Designing a nanobody against a DUF2019 protein

How can a binder cover a surface where oily and aromatic side chains lie beside charged and polar ones? That is the problem at this largely helical site on a DUF2019 domain-containing protein from Micrococcaceae. Burying nonpolar atoms is usually favorable, but polar groups cut off from water need new partners.

Target sequence: MTLNTEEIRERYRKLALEWDASKDDPKKANRAFKKHHSFYKEIRNLESGRIAIELLREDPAPVVRLLAATHCLPFDPGPSEKVLTELEGGVGTYAVDAKYTLINFRSGTLNLDW

Starting nanobody sequence: QVQLQESGGGLVQPGGSLRLSCAASGSLSYMVEMGWYRQTPGNQRELVATITFMGLSYYADSLKGRFTISRENAENTVYLQMNSLKPEDTAIYYCKYVQLVGGGDLETYWGQGTQVTVSS

Computed backbone of the complex, before any changes:
């Protein structure tokens, strides 16, 4: 394994923030989101990856909390739903995404394998 | 300005299928959600299905299982696959597009509508 938990946390966080910063350019936003998702898929089956994502549910940045909580739903749903519920209750960009993440998870239609 | 191009409506027999598409173009920014509403005469528009940037979907409860919304990768196009159509699905179907603009404001755009008619 070439990346430890801290390196995974750093890269996951960096890619999430790149997506967050790309909102003024739809093509850039699509590329950034796909890069983040690809990295999540690389590390989600590693214990160090799962630990890194769990820790990121408490990150100061809302975009990082959104993505980390979404990605932890399959294996740690209780705390992850709390984070998403808090984001849904807030104002701004990610409340809608948090709302539909919860809806899709609770109905069994959340797809993270794309 | 954002332009929405809808297509795929028409006349179909009960039990049939149609696929609607809606493509957004113009001065696009971050898409928050995009989807379909429908309207019959004398009634308000009602939600059919919506999908977010992240690919998360939501359906009106009465339509779940017969209709599927999807989003083309790296495109600002959504599709509504409508199967097992019934006469009560007859309506004008409107594309809705919501984007985030400067200052955190949302802008909502509607398509011109495409007629779906389900009859013998």
């Amino acid at each position: 394994m070439t990346l430890n938990t801290e390196e995974i946390r750093e890269r996951y966080r960096k890619l999430a923030l790149e997506w967050d910063a790309s909102k003024d350019d739809p093509k850039k936003a699509n590329r950034a989101f796909k890069k983040h998702h690809s990295f999540y898929k690389e590390i989600r089956n590693l214990e160090s990856g799962r630990i890194a994502i769990e820790l990121l549910r408490e990150d100061p940045a809302p975009v990082v909390r959104l993505l980390a909580a979404t990605h932890c739903l399959p294996f740690d749903p209780g705390p992850s739903e709390k984070v998403l519920t808090e984001l849904e209750g807030g104002v701004g960009t990610y409340a809608v995404d948090a709302k539909y993440t919860l809806i899709n998870f609770r109905s069994g239609t959340l797809n993270l394998d794309w | 300005q954002v332009q929405l191009q809808e297509s795929g409506g028409g006349l179909v027999q009960p039990g049939g299928s149609l696929r609607l598409s809606c493509a957004a173009s113009g001065s696009l920014s971050y898409m928050v959600e995009m989807g379909w509403y429908r309207q019959t005469p004398g009634n308000q528009r009602e939600l059919v299905a919506t999908i977010t940037f992240m690919g998360l979907s939501y359906y009106a409860d009465s339509l779940k299982g017969r209709f599927t919304i999807s989003r083309e990768n790296a495109e600002n196009t959504v599709y509504l696959q409508m199967n097992s159509l019934k006469p009560e699905d007859t309506a004008i179907y409107y594309c809705k597009y919501v984007q985030l603009v400067g200052g955190g404001d949302l802008e909502t755009y509607w398509g011109q509508g495409t007629q779906v008619t389900v009859s013998s």

All structures and outcomes here are computed, not measured. Numbering is sequential along each chain and follows no antibody scheme. Every mutation is in the binder, and each variant is made from and compared with the running best, initially the starting nanobody.

1. What does Y30->F/E33->N/Y58->F do? In CDR1, Y30 lies against target W19 and K23, sharing a backbone hydrogen bond with K23, while E33 grazes target Y100. In CDR2, Y58 contacts target Y100 and I103. Result: Predicted binding is much weaker, and the nanobody cannot be placed reliably. Two hydroxyls and a charge disappear together, so the cause is unresolved.

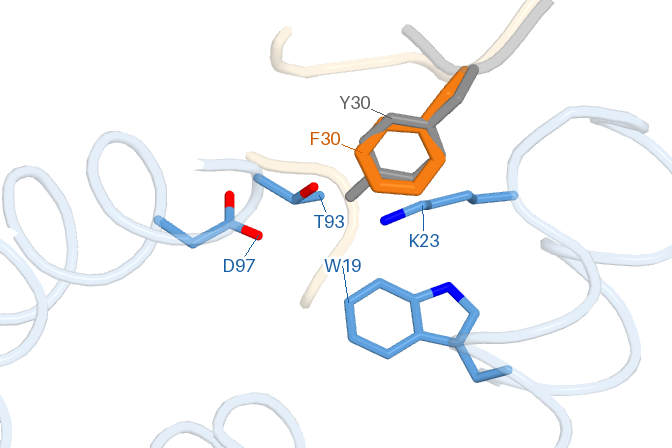
Y30->F is shown near target W19 and K23, with the old side chain gray, the new one orange and target residues blue. Here and below, any dashes link polar atoms that lie close in one sampled model; the description keeps to bonds found in a majority of the models.

2. How does L56->A/S57->L fare in CDR2? L56 rests on target Y100, T101 and N104, and the backbone of S57 hydrogen-bonds to that same N104. Result: Computed binding goes down, with no dependable picture of the complex. Alanine may be too short to engage this helix, though the bulkier leucine at 57 could also contribute.

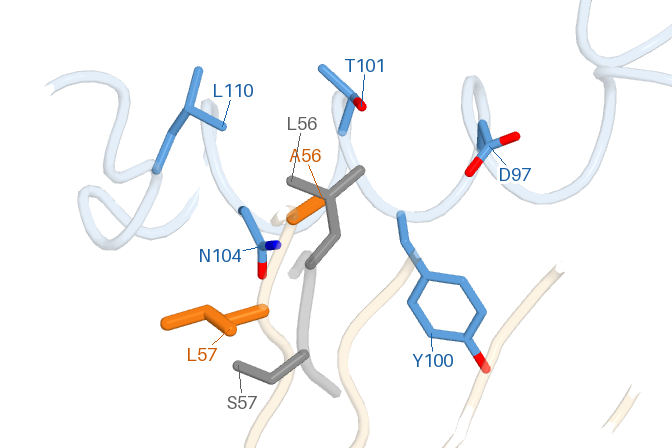
L56->A/S57->L appears beside target Y100, T101 and N104.

3. What follows from S29->H/M54->N/L56->Y? S29 in CDR1 brushes target K23 and P26. In CDR2, M54 sits against target W19, F33 and D97, and L56 against target Y100, T101 and N104. Result: By the model, this variant is far less likely to bind, and its placement is uncertain. A polar amide at 54 may suit its aromatic neighbors poorly, or tyrosine at 56 may crowd the helix.

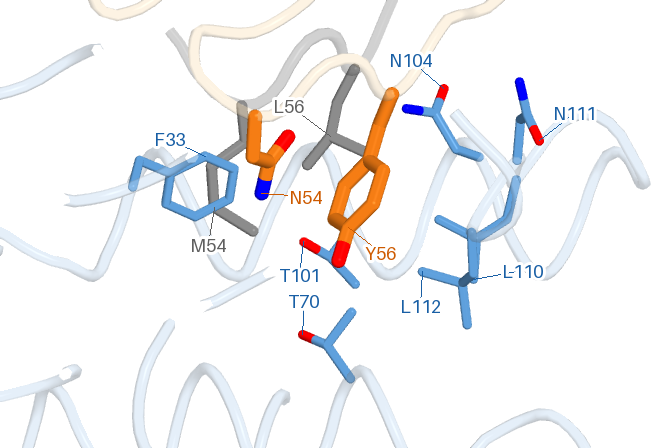
M54->N/L56->Y is drawn with target F33, T70, T101 and N104.

4. What happens with L56->N/S57->T? L56 presents a hydrocarbon side chain to target Y100, T101 and N104, while S57 bonds to N104 through its own backbone. Result: Predicted affinity is higher, and this becomes the running best. N56 still contacts target Y100 and N104 and now hydrogen-bonds to target T101. T57 keeps the backbone bond, and binder M54 gains contact with target L66. Asparagine plausibly helps by offering a polar partner in roughly leucine's shape, although neither mutation is tested alone.

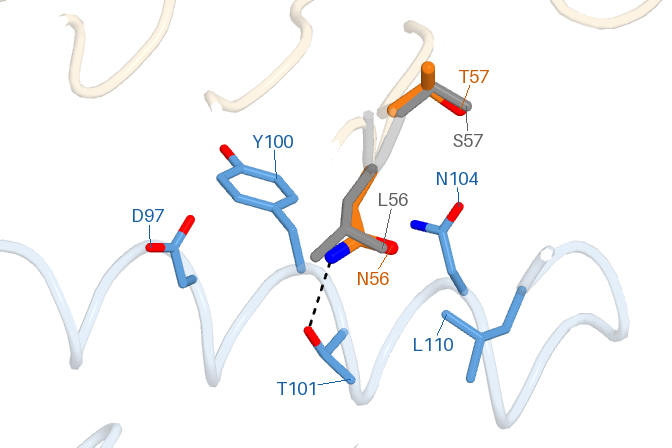
L56->N/S57->T is shown with target D97, Y100, T101 and N104.

5. How does Y30->A/L106->M compare? In the running best, Y30 touches target W19, K23 and T93, while L106 in CDR3 has no lasting target contact. Result: Predicted binding is weaker. A30 keeps its contact and backbone bond with target K23 but reaches neither W19 nor T93, and M106 only skims target G92 and V96. CDR2 gains hydrogen bonds to target D97, while binder N56 leaves target N104 and framework R71 loses its bond to target N30. The lost contacts may outweigh the gains in this combination.

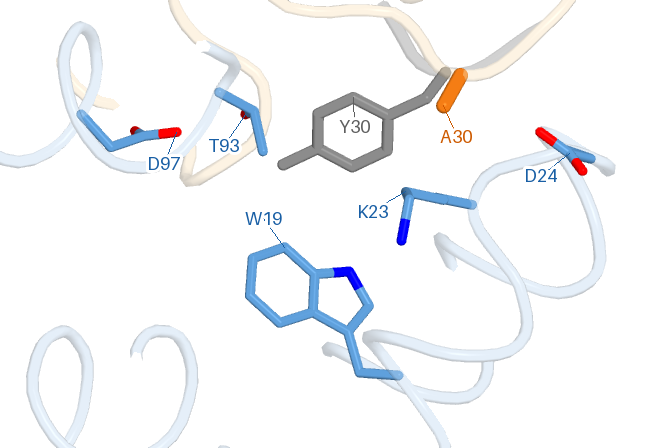
Y30->A appears among target W19, K23 and T93.

6. What comes of S29->I/Y30->P/F53->W? S29 lightly touches target K23 and P26, and Y30 meets target W19, K23 and T93. F53 in CDR2 nestles against target W19, A29, N30 and F33. Result: Predicted affinity is lower. I29 makes no stable contact. P30 touches target K23 without the backbone bond, consistent with proline's missing amide hydrogen. W53 meets target W19, K23 and A29 but not N30 or F33, suggesting that the larger ring fits differently. Binder R71 again loses its bond to target N30.

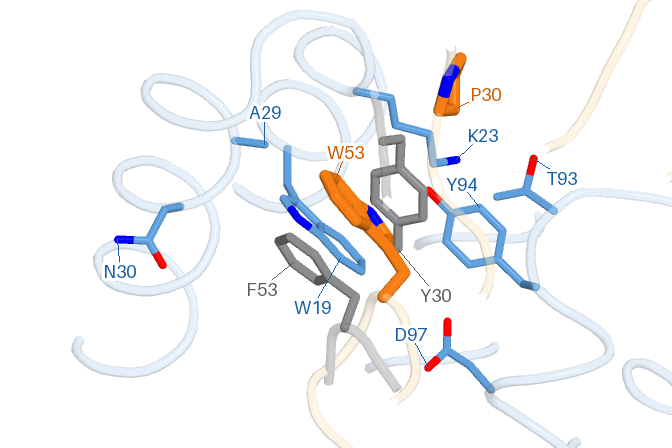
Y30->P/F53->W is pictured with target W19, K23, A29 and N30.

7. What is the effect of Y30->F/T50->W? Y30 contacts target W19, K23 and T93, and T50 in CDR2 just reaches target Y100. Result: Computed binding goes down sharply, and no trustworthy arrangement emerges. Tryptophan may be too bulky at 50, but Y30->F also occurs in variant 1, so the missing hydroxyl remains a suspect.

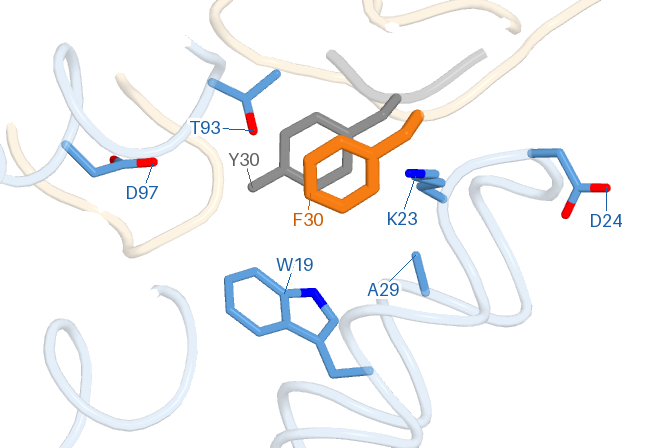
Y30->F is drawn near target W19, K23, A29 and T93.

8. Where does Y30->I/M54->S lead? Y30 lies on target W19, K23 and T93, and M54 on target F33, L66 and D97. Result: Predicted affinity is much lower, with no reliable bound structure. Serine probably cannot fill the largely nonpolar space that methionine occupies, though the change at 30 may share responsibility.

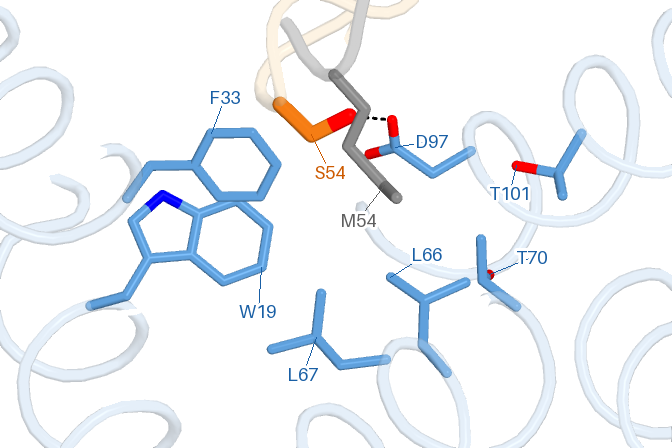
M54->S is shown amid target W19, F33, L66 and D97.

9. What does G103->D/L106->F do in CDR3? Neither G103 nor L106 contacts the target consistently. Result: Predicted binding is much stronger, making this the running best. F106 settles against target G92, T93 and V96, while D103 finds no steady partner. Binder Y30 gains target A29 but loses its backbone bond to target K23, and binder M54 leaves target L66. The likeliest source of the gain is the flat phenyl ring, which can lie close to a glycine and cover the nearby valine.

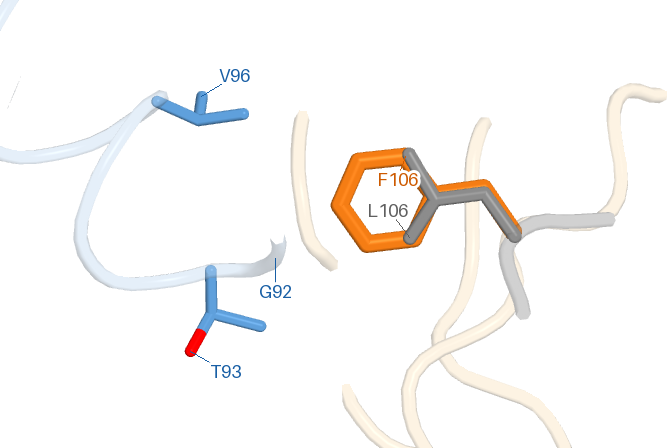
L106->F appears with target G92, T93 and V96.

10. How does T57->Q/F106->L turn out? T57 bonds through its backbone to target N104, and F106 covers target G92, T93 and V96. Result: Computed binding goes down steeply. Q57 preserves the backbone bond, but L106 has no lasting contact, and small gains elsewhere do not compensate. Since binder D103 is still present, this supports the ring as the main contributor in variant 9, although glutamine may carry its own cost.

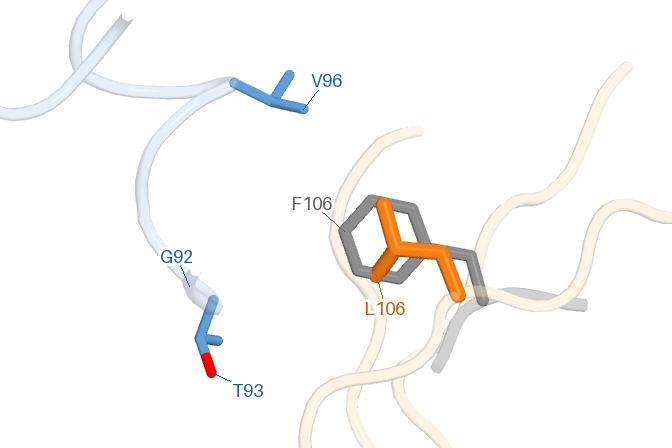
F106->L appears with target G92, T93 and V96.

11. What happens with Y30->T/T50->F/L100->E? Y30 touches target W19, K23, A29 and T93, T50 meets target Y100, and L100 in CDR3 rests on target K23 and T93. Result: Computed binding goes up, and all three mutations pass into the running best. E100 forms a salt bridge with target K23, touches target G92 and hydrogen-bonds to the backbone of target T93. T30 bonds to the K23 backbone through both its own backbone and its hydroxyl, while F50 lies against target Y100. Binder T52 and M54 gain bonds to target D97. Better charge and hydrogen-bond pairing may offset the loss of the tyrosine ring, but the contributions cannot be separated.

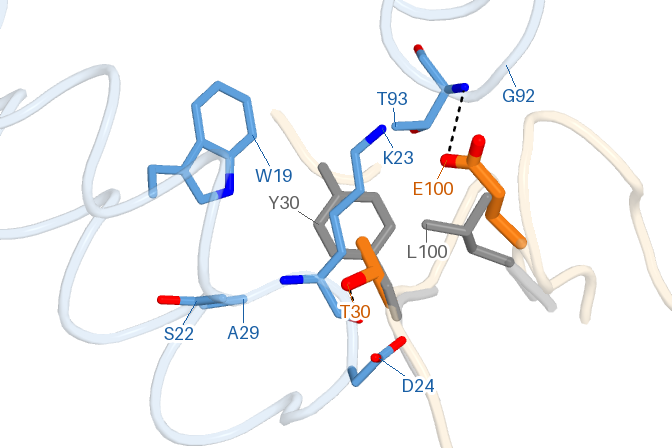
Y30->T/L100->E is pictured near target W19, K23, G92 and T93.

12. How does N56->L/E100->R fare? N56 hydrogen-bonds to target D97 and T101, and E100 pairs with target K23 and the backbone of target T93. Result: The model finds this variant far less likely to bind and cannot position it with confidence. Leucine gives up the side-chain hydrogen bonds, and arginine would bring positive charge toward a lysine. Either could contribute.

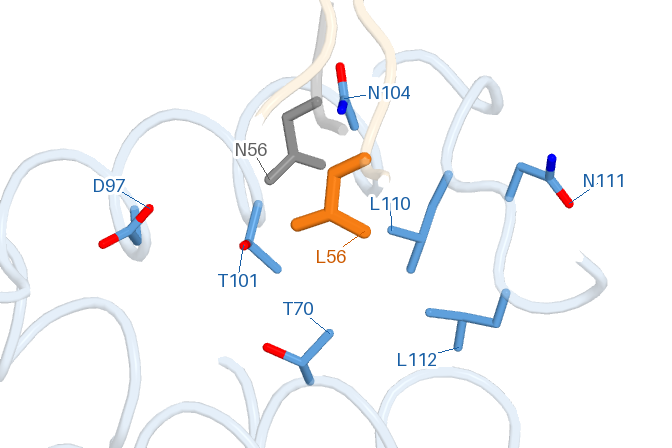
N56->L is drawn beside target D97, T101 and N104.

13. What follows from F50->Y/T52->S/T57->S in CDR2? F50 and T52 both contact target Y100, T52 also bonds to target D97, and the T57 backbone bonds to target N104. Result: Predicted affinity is far lower, and the binding geometry is uncertain. The contacts do not explain so large a response to such conservative changes. An unpaired hydroxyl at 50 or a looser loop without the threonine methyls might be responsible.

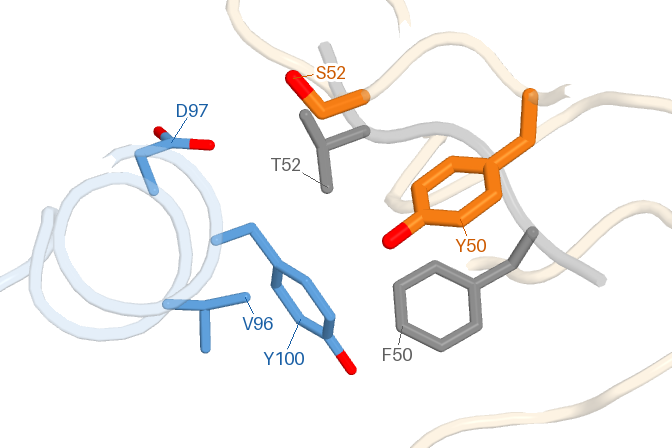
F50->Y/T52->S is shown with target V96, D97 and Y100.

14. What comes of M31->Q/M54->S/E100->Y? M31 in CDR1 grazes target T93, M54 contacts target W19, F33, L66, T70 and D97, and E100 forms the salt bridge with target K23. Result: Predicted binding is much weaker, with no convincing complex. Giving up both methionine's nonpolar bulk and the charge pair is a plausible cause, and serine at 54 recalls variant 8.

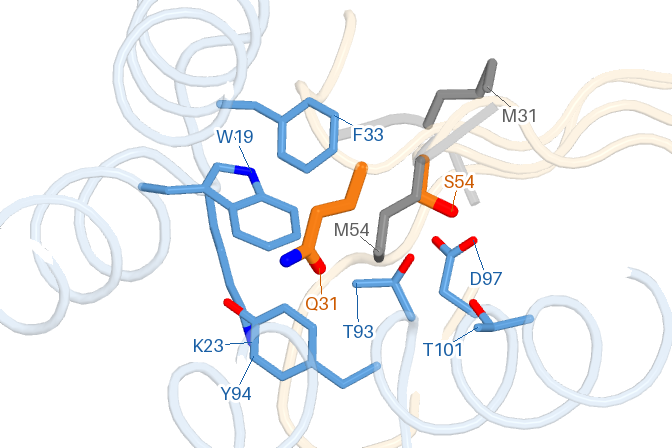
M31->Q/M54->S is laid onto the earlier design's pose near target W19, F33, T93 and D97.

15. What is the effect of F53->G/M54->R? F53 lies against target W19, A29, N30 and F33, and M54 against target W19, F33, L66, T70 and D97. Result: Computed binding goes down greatly, leaving the nanobody's position unclear. Glycine removes an entire ring, while arginine would put a charge in mostly oily surroundings. Both are probably costly.

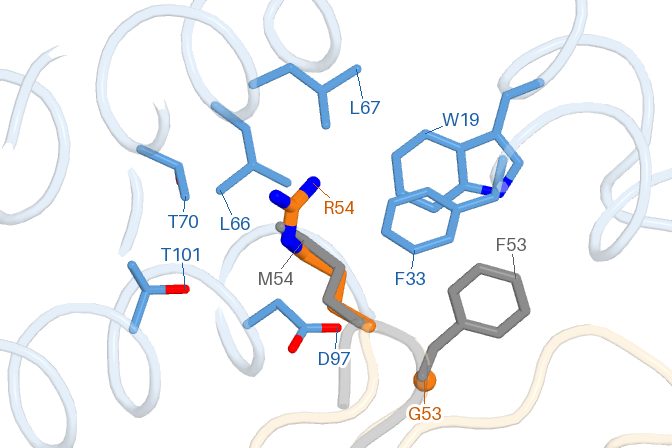
F53->G/M54->R is laid onto the earlier design's pose near target W19, F33, L66 and T70.

16. How does T57->Y/E100->H compare? T57 makes its backbone bond to target N104, and E100 engages target K23, G92 and T93. Result: Predicted affinity is much lower. Y57 keeps the backbone bond and reaches target T109. H100 touches target K23 and hydrogen-bonds to target T93, but the salt bridge is gone. Binder N56 loses its bond to target D97, while binder Y58 and F106 leave target I103 and V96, respectively. The new contacts apparently cannot repay these losses.

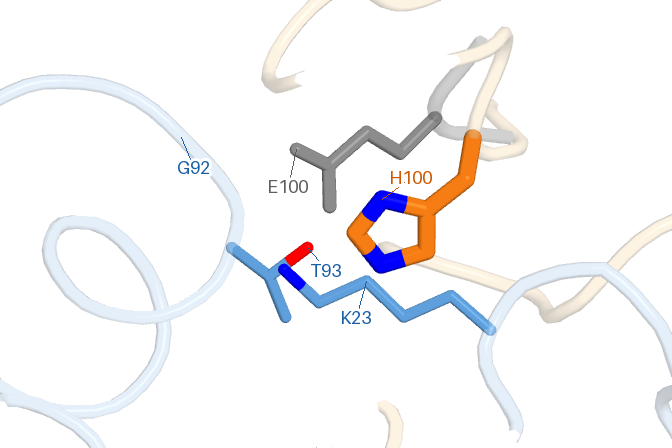
E100->H is pictured with target K23, G92 and T93.

The best design overall is variant 11, with much stronger predicted binding than the starting nanobody. It carries Y30->T/T50->F/L56->N/S57->T/L100->E/G103->D/L106->F, accumulated through variants 4, 9 and 11.

Final sequence: QVQLQESGGGLVQPGGSLRLSCAASGSLSTMVEMGWYRQTPGNQRELVAFITFMGNTYYADSLKGRFTISRENAENTVYLQMNSLKPEDTAIYYCKYVQEVGDGDFETYWGQGTQVTVSS

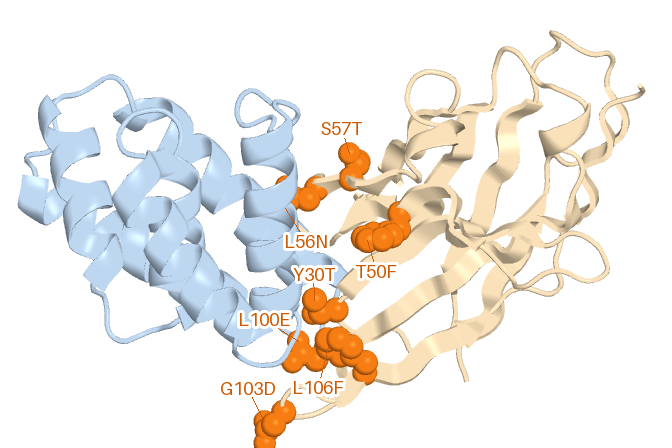
The whole final complex shows the target in pale blue and the binder in pale orange, with side chains that differ from the start as orange spheres.

What does this target want from a binder? The predictions favor nonpolar packing accompanied by well-matched polar partners. Binder F53 and M54 cover the patch around target W19 and F33, binder F50 and Y58 bring aromatic rings to target Y100, and binder F106 covers target G92 and V96. Among the polar positions, the predictions favor a negative charge at binder 100 opposite target K23, with binder T30 bonding to that lysine's backbone. Compact hydrogen-bonding side chains at binder 52 and 56 serve target D97 and T101, while the backbone of binder T57 holds target N104.

Because mutations come in groups, the cautions are inferences. The predictions argue against small polar or charged residues at binder 54, removing or enlarging the ring at 53, aliphatic residues at 106, and replacing the acid at 100 or the amide at 56. Even conservative changes in CDR2 can together weaken predicted binding greatly.